# Mutating a nanobody against 2-C-methyl-D-erythritol 2,4-cyclodiphosphate synthase

Target, a eukaryotic form of the enzyme: MRDGDVGERGAEDYFPSGEFQESATSTKIPCEPAMRIGHGYDIHKMLPRDEPEGWGKCTPQPAVIGGVAFEDFPLGVVAHSDGDVVYHSTTDAILGALGLPDIGQLFPDNDPRWRGANSEQFFDEAVRLMGLRGYRIGNVDVTIIAEKPRLAGRKADMKENIVRICDTIPARVNLKARTHEKLDSVGECRALECHVCVLLEKA

Starting nanobody: QVQLVESGGGLVQAGGSLRLSCAASGFAVRNNNQYWYRQAPGKEREWVAAILVRWGRIEYADSVKGRFTISRDNAKNTVYLQMNSLKPEDTAVYYCYVSPREKYWGQGTQVTVSA

Folding the sequences together gives this model.
Amino acid sequence: MRDGDVGERGAEDYFPSGEFQESATSTKIPCEPAMRIGHGYDIHKMLPRDEPEGWGKCTPQPAVIGGVAFEDFPLGVVAHSDGDVVYHSTTDAILGALGLPDIGQLFPDNDPRWRGANSEQFFDEAVRLMGLRGYRIGNVDVTIIAEKPRLAGRKADMKENIVRICDTIPARVNLKARTHEKLDSVGECRALECHVCVLLEKA
Amino acid sequence: QVQLVESGGGLVQAGGSLRLSCAASGFAVRNNNQYWYRQAPGKEREWVAAILVRWGRIEYADSVKGRFTISRDNAKNTVYLQMNSLKPEDTAVYYCYVSPREKYWGQGTQVTVSA
């Protein structure tokens, strides 16, 4: 007898029936790879939060990094959405691993639906598309590069957010933060950036 | 109102067993991933076990594989952690957590394993 046995629901409960068909010509469709690798990168300008006008009519917004708001930080992020470099980079890494259009193509800056939007929506869509293609997270490796704000006390919350959205376990997610050694725009606190590598595996 | 309440902790000698329960109200556990975490004094919170509903998978941290079993009872809306062959290193406050439709932590239950 299996007390509390779970996992009875199949993948069909979460996937729509639609699919793309390859051409039925004489060329055979290759098998999907067992694994796929993707890389994502994002950088955003930072300005004082009280700046009345930002570049390109986007005003600075409170910094949100890895789904964590930094309410006391005096700089804001200039972006069409909430400007979460971690969520954007992870989204792009997943899309790249799938060979799909990038975040800018799927969520254009000029679409008013996304002004100030929670970047979790973009991330959720990439994970949904990953699942439709029959993949799940193998692992995710995140590197945040910023001089400020201080990230050390908030990294656990960021990792938990990524684990939640990626529909995975903590052992498959790593998150690192480092400075840019006071060099260039990031080192001068005029920007923050993020790199993400992702491995997808067949579900 | 959404709630997660852990119970079943206590003091046990090494080699013993405990069964932790996490009763949920206000939502159905079957619609969320269910996780157990633990936190020892002065250490960061550590993941222990998970039920991943979409993938139909159960996963364990390497430190507990073969000793701990996560399960659930949908009729009681409760998640369990059966802990066998307990070691002093398992001493911690144990928390249940659900996501992604809900994002809630329980209050925790203390497990103490004496030598």

All structures and binding effects described here came from computation, not measurement. Numbering is sequential along each chain, and residues belong to the nanobody unless marked as the target's.

The site centred on a target helix carrying E160, N161, V163 and R164, and the following stretch from D167 to P170. Nanobody Y35, W47 and L52 covered target T168 to P170, while N33, R54 and W55 converged on target D167. CDR2 also reached target R136 on a nearby strand, and CDR3 faced the helix.

## 1. R57L and P100T

Applied to the starting binder, R57L in CDR2 and P100T in CDR3 were predicted to benefit binding. R57 had placed a positive charge beside target R136. Leucine kept the contact without the charge, and E59 gained a salt bridge to that arginine. P100 had only grazed target R164, whereas T100 formed a backbone hydrogen bond with it. Either change could have helped, and the pair became the current lead.

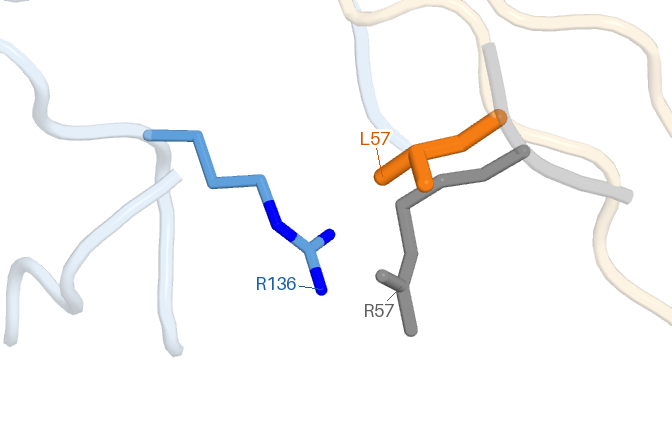
R57L beside target R136, with the old side chain gray, the new one orange and the target's residues blue. Dashes in these pictures mark polar contacts in a single prediction; the description keeps to bonds found in a majority of the models.

## 2. R54W and T100W

With R54W and T100W, the binder likely ranked far below the current lead. R54 had formed a salt bridge with target D167 and a hydrogen bond to the backbone of target V127, while T100 had bonded to target R164. The variant could not be placed reliably, so lost charge and excess bulk remained only possible causes.

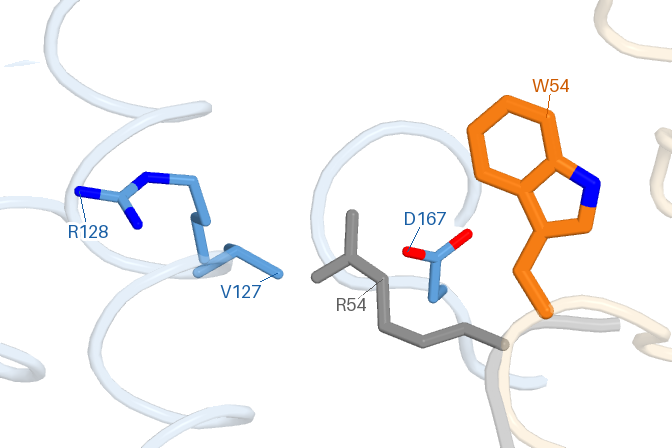
R54W, laid onto the earlier design's pose, with target V127, R128 and D167.

## 3. G56R

The CDR2 mutation G56R left predicted binding about as it was, and was not kept. Neither residue made a lasting target contact. The salt bridges from R54 to target D167 and from E59 to target R136 disappeared without evident cost, a caution against relying on any single modelled bridge.

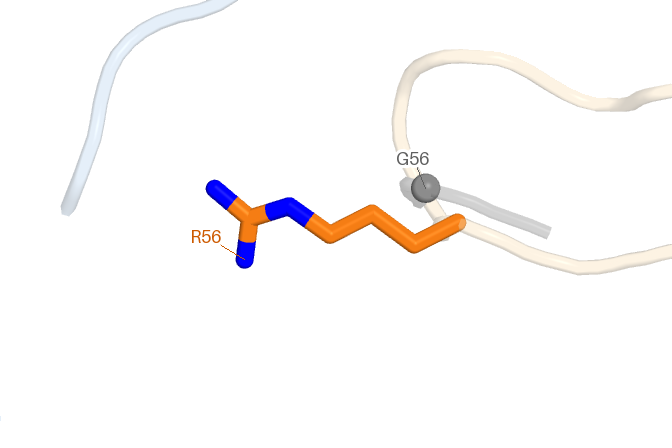
G56R, with no target residue near enough to draw.

## 4. Y35R

Between Y35R and the current lead, the predicted advantage went to the lead. This CDR1 tyrosine had hydrogen-bonded to the backbone of target T168. Arginine paired instead with target E160, while K103 lost its bridge to that glutamate and E59 its bridge to target R136. The new charge pair apparently did not make up for the tyrosine's fit.

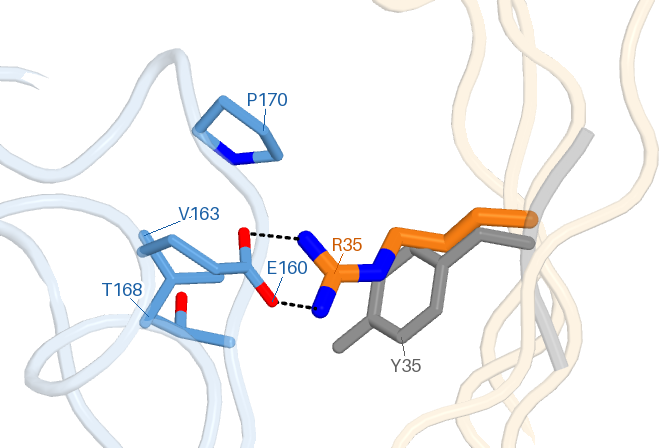
Y35R with target E160, V163, T168 and P170.

## 5. I58L

Applied to CDR2, I58L was predicted to improve binding, and this variant became the current lead. Neither isomer touched the target consistently, and K103 lost its salt bridge to target E160, so the contacts did not explain the gain. Moving the side-chain branch away from the backbone may have suited the local conformation.

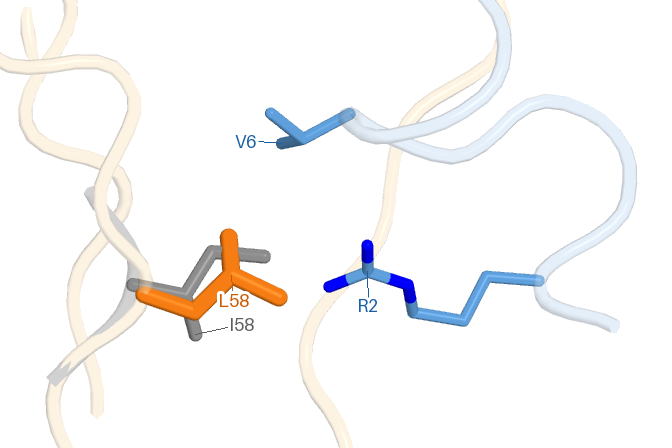
I58L, with the old binder laid onto the new pose, near target R2 and V6.

## 6. S99A

With S99A, the binder likely ranked alongside the current lead. Both serine and alanine rested against target R164, suggesting that this CDR3 hydroxyl contributed little in that setting. Serine was retained.

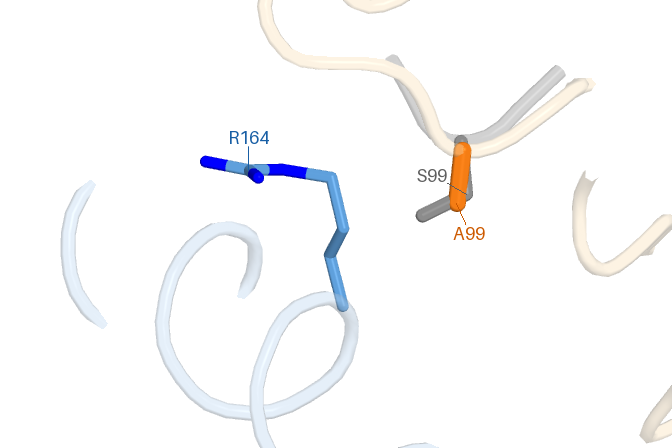
S99A beside target R164.

## 7. L52Y

The CDR2 mutation L52Y greatly weakened predicted binding. Leucine had lain against target T168 and I169, in the middle of the site. No dependable arrangement emerged for the variant, perhaps because a longer, rigid aromatic side chain could not fit there.

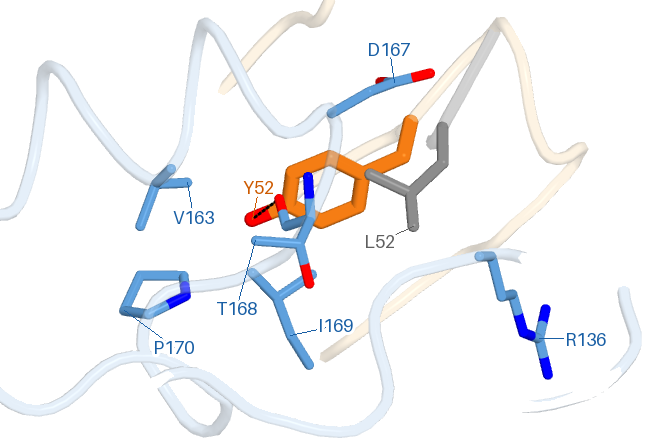
L52Y with target R136, V163 and D167 to P170.

## 8. R54Y and K103P

Comparing R54Y plus K103P with the current lead gave the lead a large predicted advantage. Y54 only brushed target G131 and D167, where arginine had made a salt bridge. K103 in CDR3 had engaged target D157, E160 and N161, but proline, with no charge or hydrogen-bond donor, merely leaned on target R164. The binder shifted, and W55 lost part of its packing. Either mutation could have been responsible.

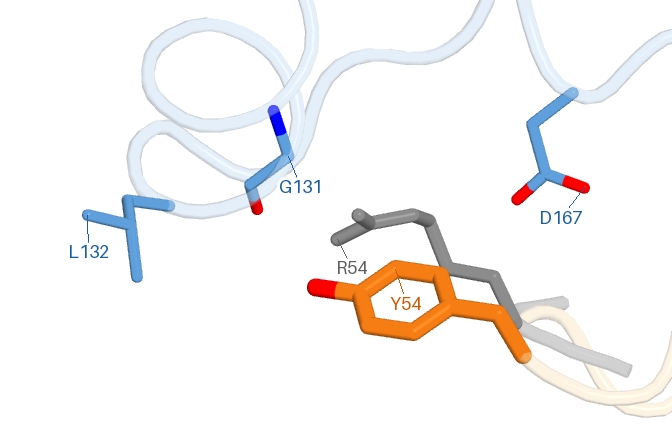
R54Y, with the old binder laid onto the new pose, near target G131, L132 and D167.

## 9. L52F and L58W

Applied together, L52F and L58W were predicted to be severely detrimental to binding. L52 had contacted target T168 and I169, L58 had no regular partner, and the variant's placement was uncertain. The result echoed L52Y, although the tryptophan might also have contributed.

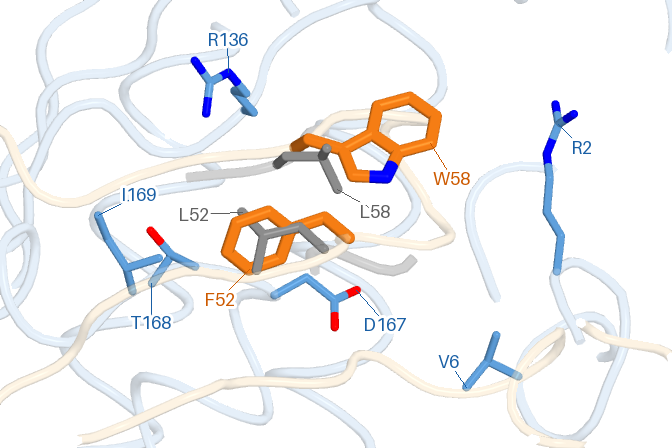
L52F and L58W with target R2, V6, R136 and D167 to I169.

## 10. Y35W

With Y35W, the binder likely ranked below the current lead. Tryptophan preserved the hydrogen bond to the backbone of target T168 and the contact with target V163, but exchanged target I169 and P170 for R164. As the binder moved, L52 also left target I169. The hydrogen bond alone thus seemed insufficient, and ring shape probably mattered too.

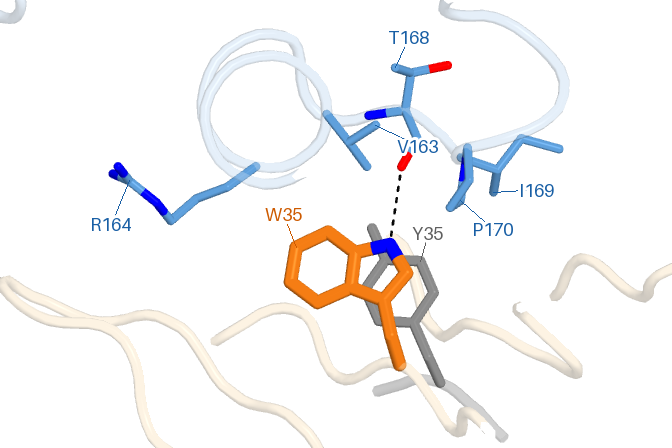
Y35W with target V163, R164 and T168 to P170.

## 11. W55D

In CDR2, W55D sharply weakened predicted binding. Tryptophan had spread across target M130, G131, Y135, R136 and A203, and hydrogen-bonded to the backbone of target D167. The variant yielded no trustworthy complex. Aspartate presumably removed that broad packing while bringing a negative charge close to target D167.

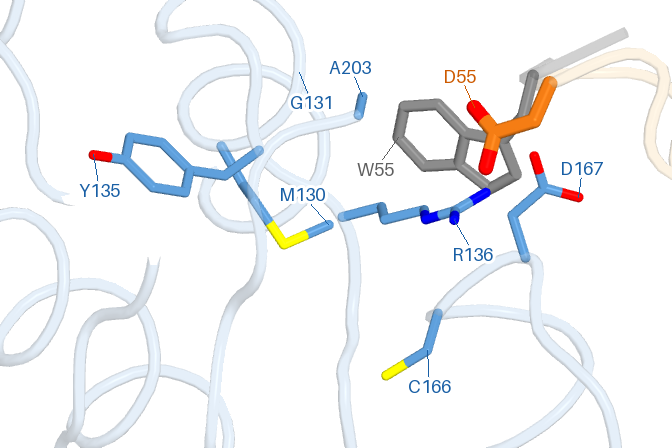
W55D with target M130, G131, Y135, R136, C166, D167 and A203.

## 12. G56L

For G56L against the current lead, the prediction favored the lead. Glycine had made no persistent contact, whereas leucine reached target F15 and the binder shifted. An added contact was therefore no guarantee of improvement. Since arginine had been tolerated here, a strict need for glycine could not explain the loss.

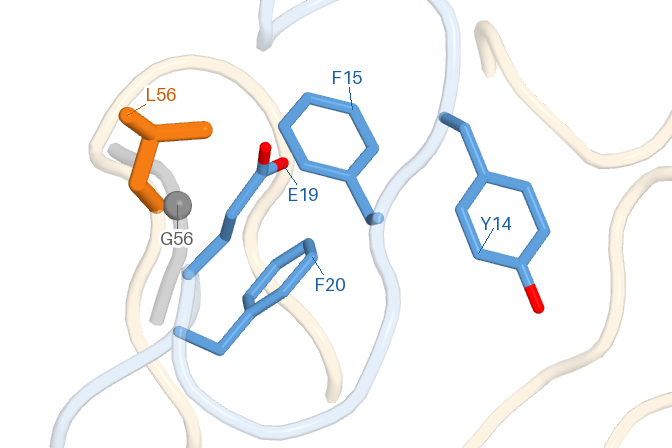
G56L with target Y14, F15, E19 and F20.

## 13. Y35P

Applied to CDR1, Y35P was predicted to be highly detrimental to binding. Proline lost both the tyrosine's packing against target V163, I169 and P170 and its hydrogen bond to target T168, and the pose changed. It may also have distorted the backbone, which would fit a larger penalty than with arginine or tryptophan.

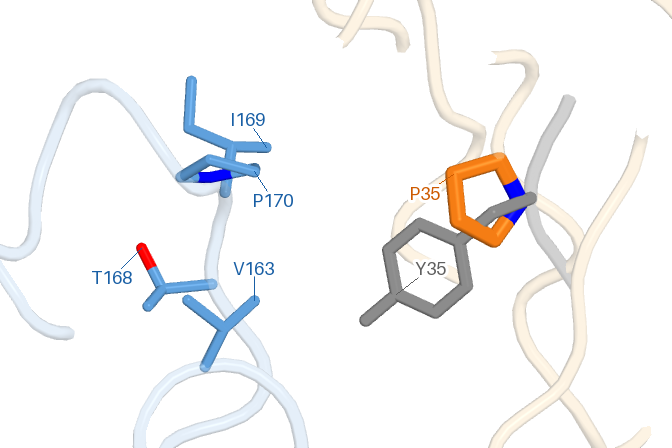
Y35P with target V163, T168, I169 and P170.

## 14. I51V and R54L

With I51V and R54L in CDR2, the binder likely ranked far below the current lead. Position 51 had no stable target contact before or after. L54 still touched target D167 and made a backbone hydrogen bond to it, but could not pair with its charge. The binder shifted, drawing W55 off target M130. Losing arginine was a plausible cause, though an internal effect of I51V could not be excluded.

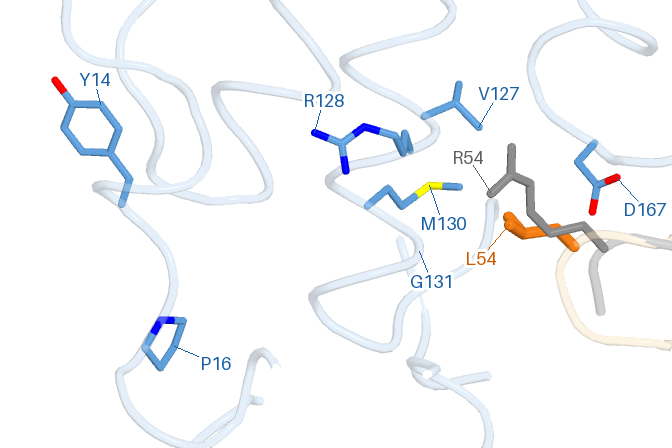
R54L with target Y14, P16, V127, R128, M130, G131 and D167.

## 15. L57V and K103R

The conservative mutations L57V and K103R strengthened predicted binding, and the variant became the current lead. R103 kept the lysine's interactions with target D157, E160 and N161 and added packing against that aspartate, perhaps through its broader guanidinium group. The shorter V57 largely withdrew from target R136. In the shifted pose, E59 gained a salt bridge to target R172 and L52 reached target D167, while Y35 and Y37 left target P170. Neither mutation could be credited alone.

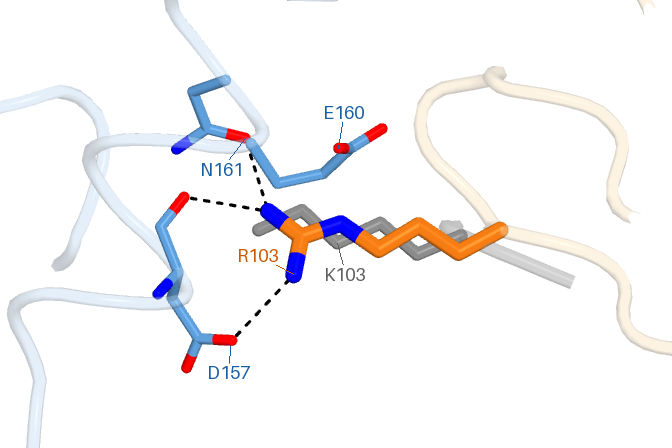
K103R with target D157, E160 and N161.

## 16. L52F

Between L52F alone and the current lead, the predicted advantage lay heavily with the lead. Leucine had nestled against target D167, T168 and I169, and the variant could not be positioned with confidence. Here phenylalanine was damaging without L58W, supporting the inference that this space was too tight for an aromatic ring.

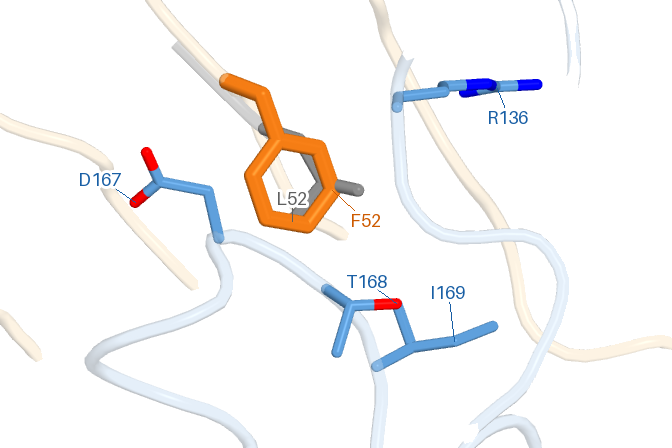
L52F with target R136, D167, T168 and I169.

## 17. T100N and R103N

Applied to CDR3, T100N and R103N were predicted to be strongly detrimental to binding. N100 lost the threonine's faint contact with target R164. Short, neutral N103 only skimmed the helix, giving up the salt bridge to target D157 and the hydrogen bond to target N161. The binder moved, and Y97 lost target E160. The contacts pointed toward position 103, but the mutations were not tested separately.

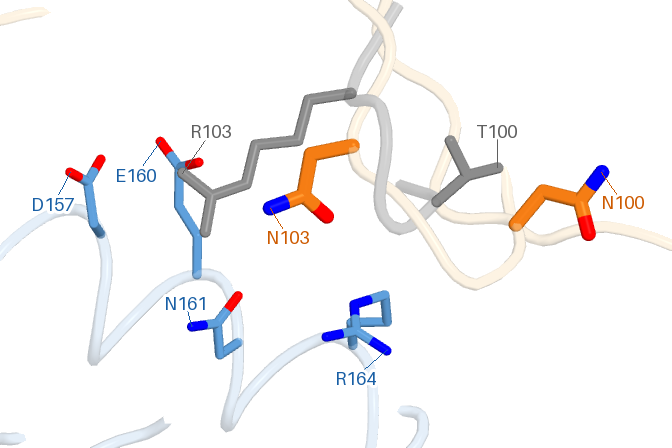
R103N and T100N with target D157, E160, N161 and R164.

## What this target wants from a binder

Variant 15 was the best design overall. It carried R57V, I58L, P100T and K103R relative to the start, was predicted to bind far better, and had a confidently modelled interface.

Final nanobody: QVQLVESGGGLVQAGGSLRLSCAASGFAVRNNNQYWYRQAPGKEREWVAAILVRWGVLEYADSVKGRFTISRDNAKNTVYLQMNSLKPEDTAVYYCYVSTRERYWGQGTQVTVSA

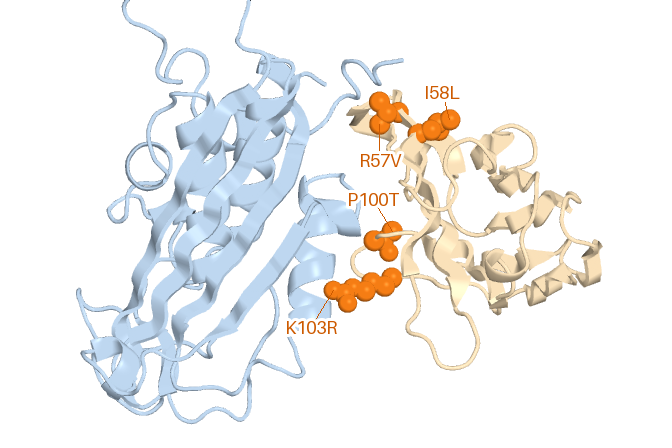
The final complex, with the target pale blue, the binder pale orange and the side chains that differ from the start as orange spheres.

The predictions favored a closely fitted core over target D167 to P170: tyrosine at 35 for packing and a hydrogen bond to the target backbone, leucine at 52, and tryptophan at 55 extending toward target M130 and R136. N33 and W47 also contacted this stretch but were never varied.

Around that core, they favored complementary charges: arginine at 54 facing target D167, a long positive side chain at 103 facing target D157 and E160, and an uncharged aliphatic residue at 57 beside target R136, which paired with E59. The preferences at 54, 57 and 103, like that for threonine at 100, rested on double mutations. Leucine at 58 was favored on its own, without a direct contact.

The changes to avoid, by these predictions, were aromatic rings at 52, aspartate at 55, leucine at 56, and arginine, tryptophan or proline at 35. Removing the positive charge at 54 or 103 was probably unfavorable as well.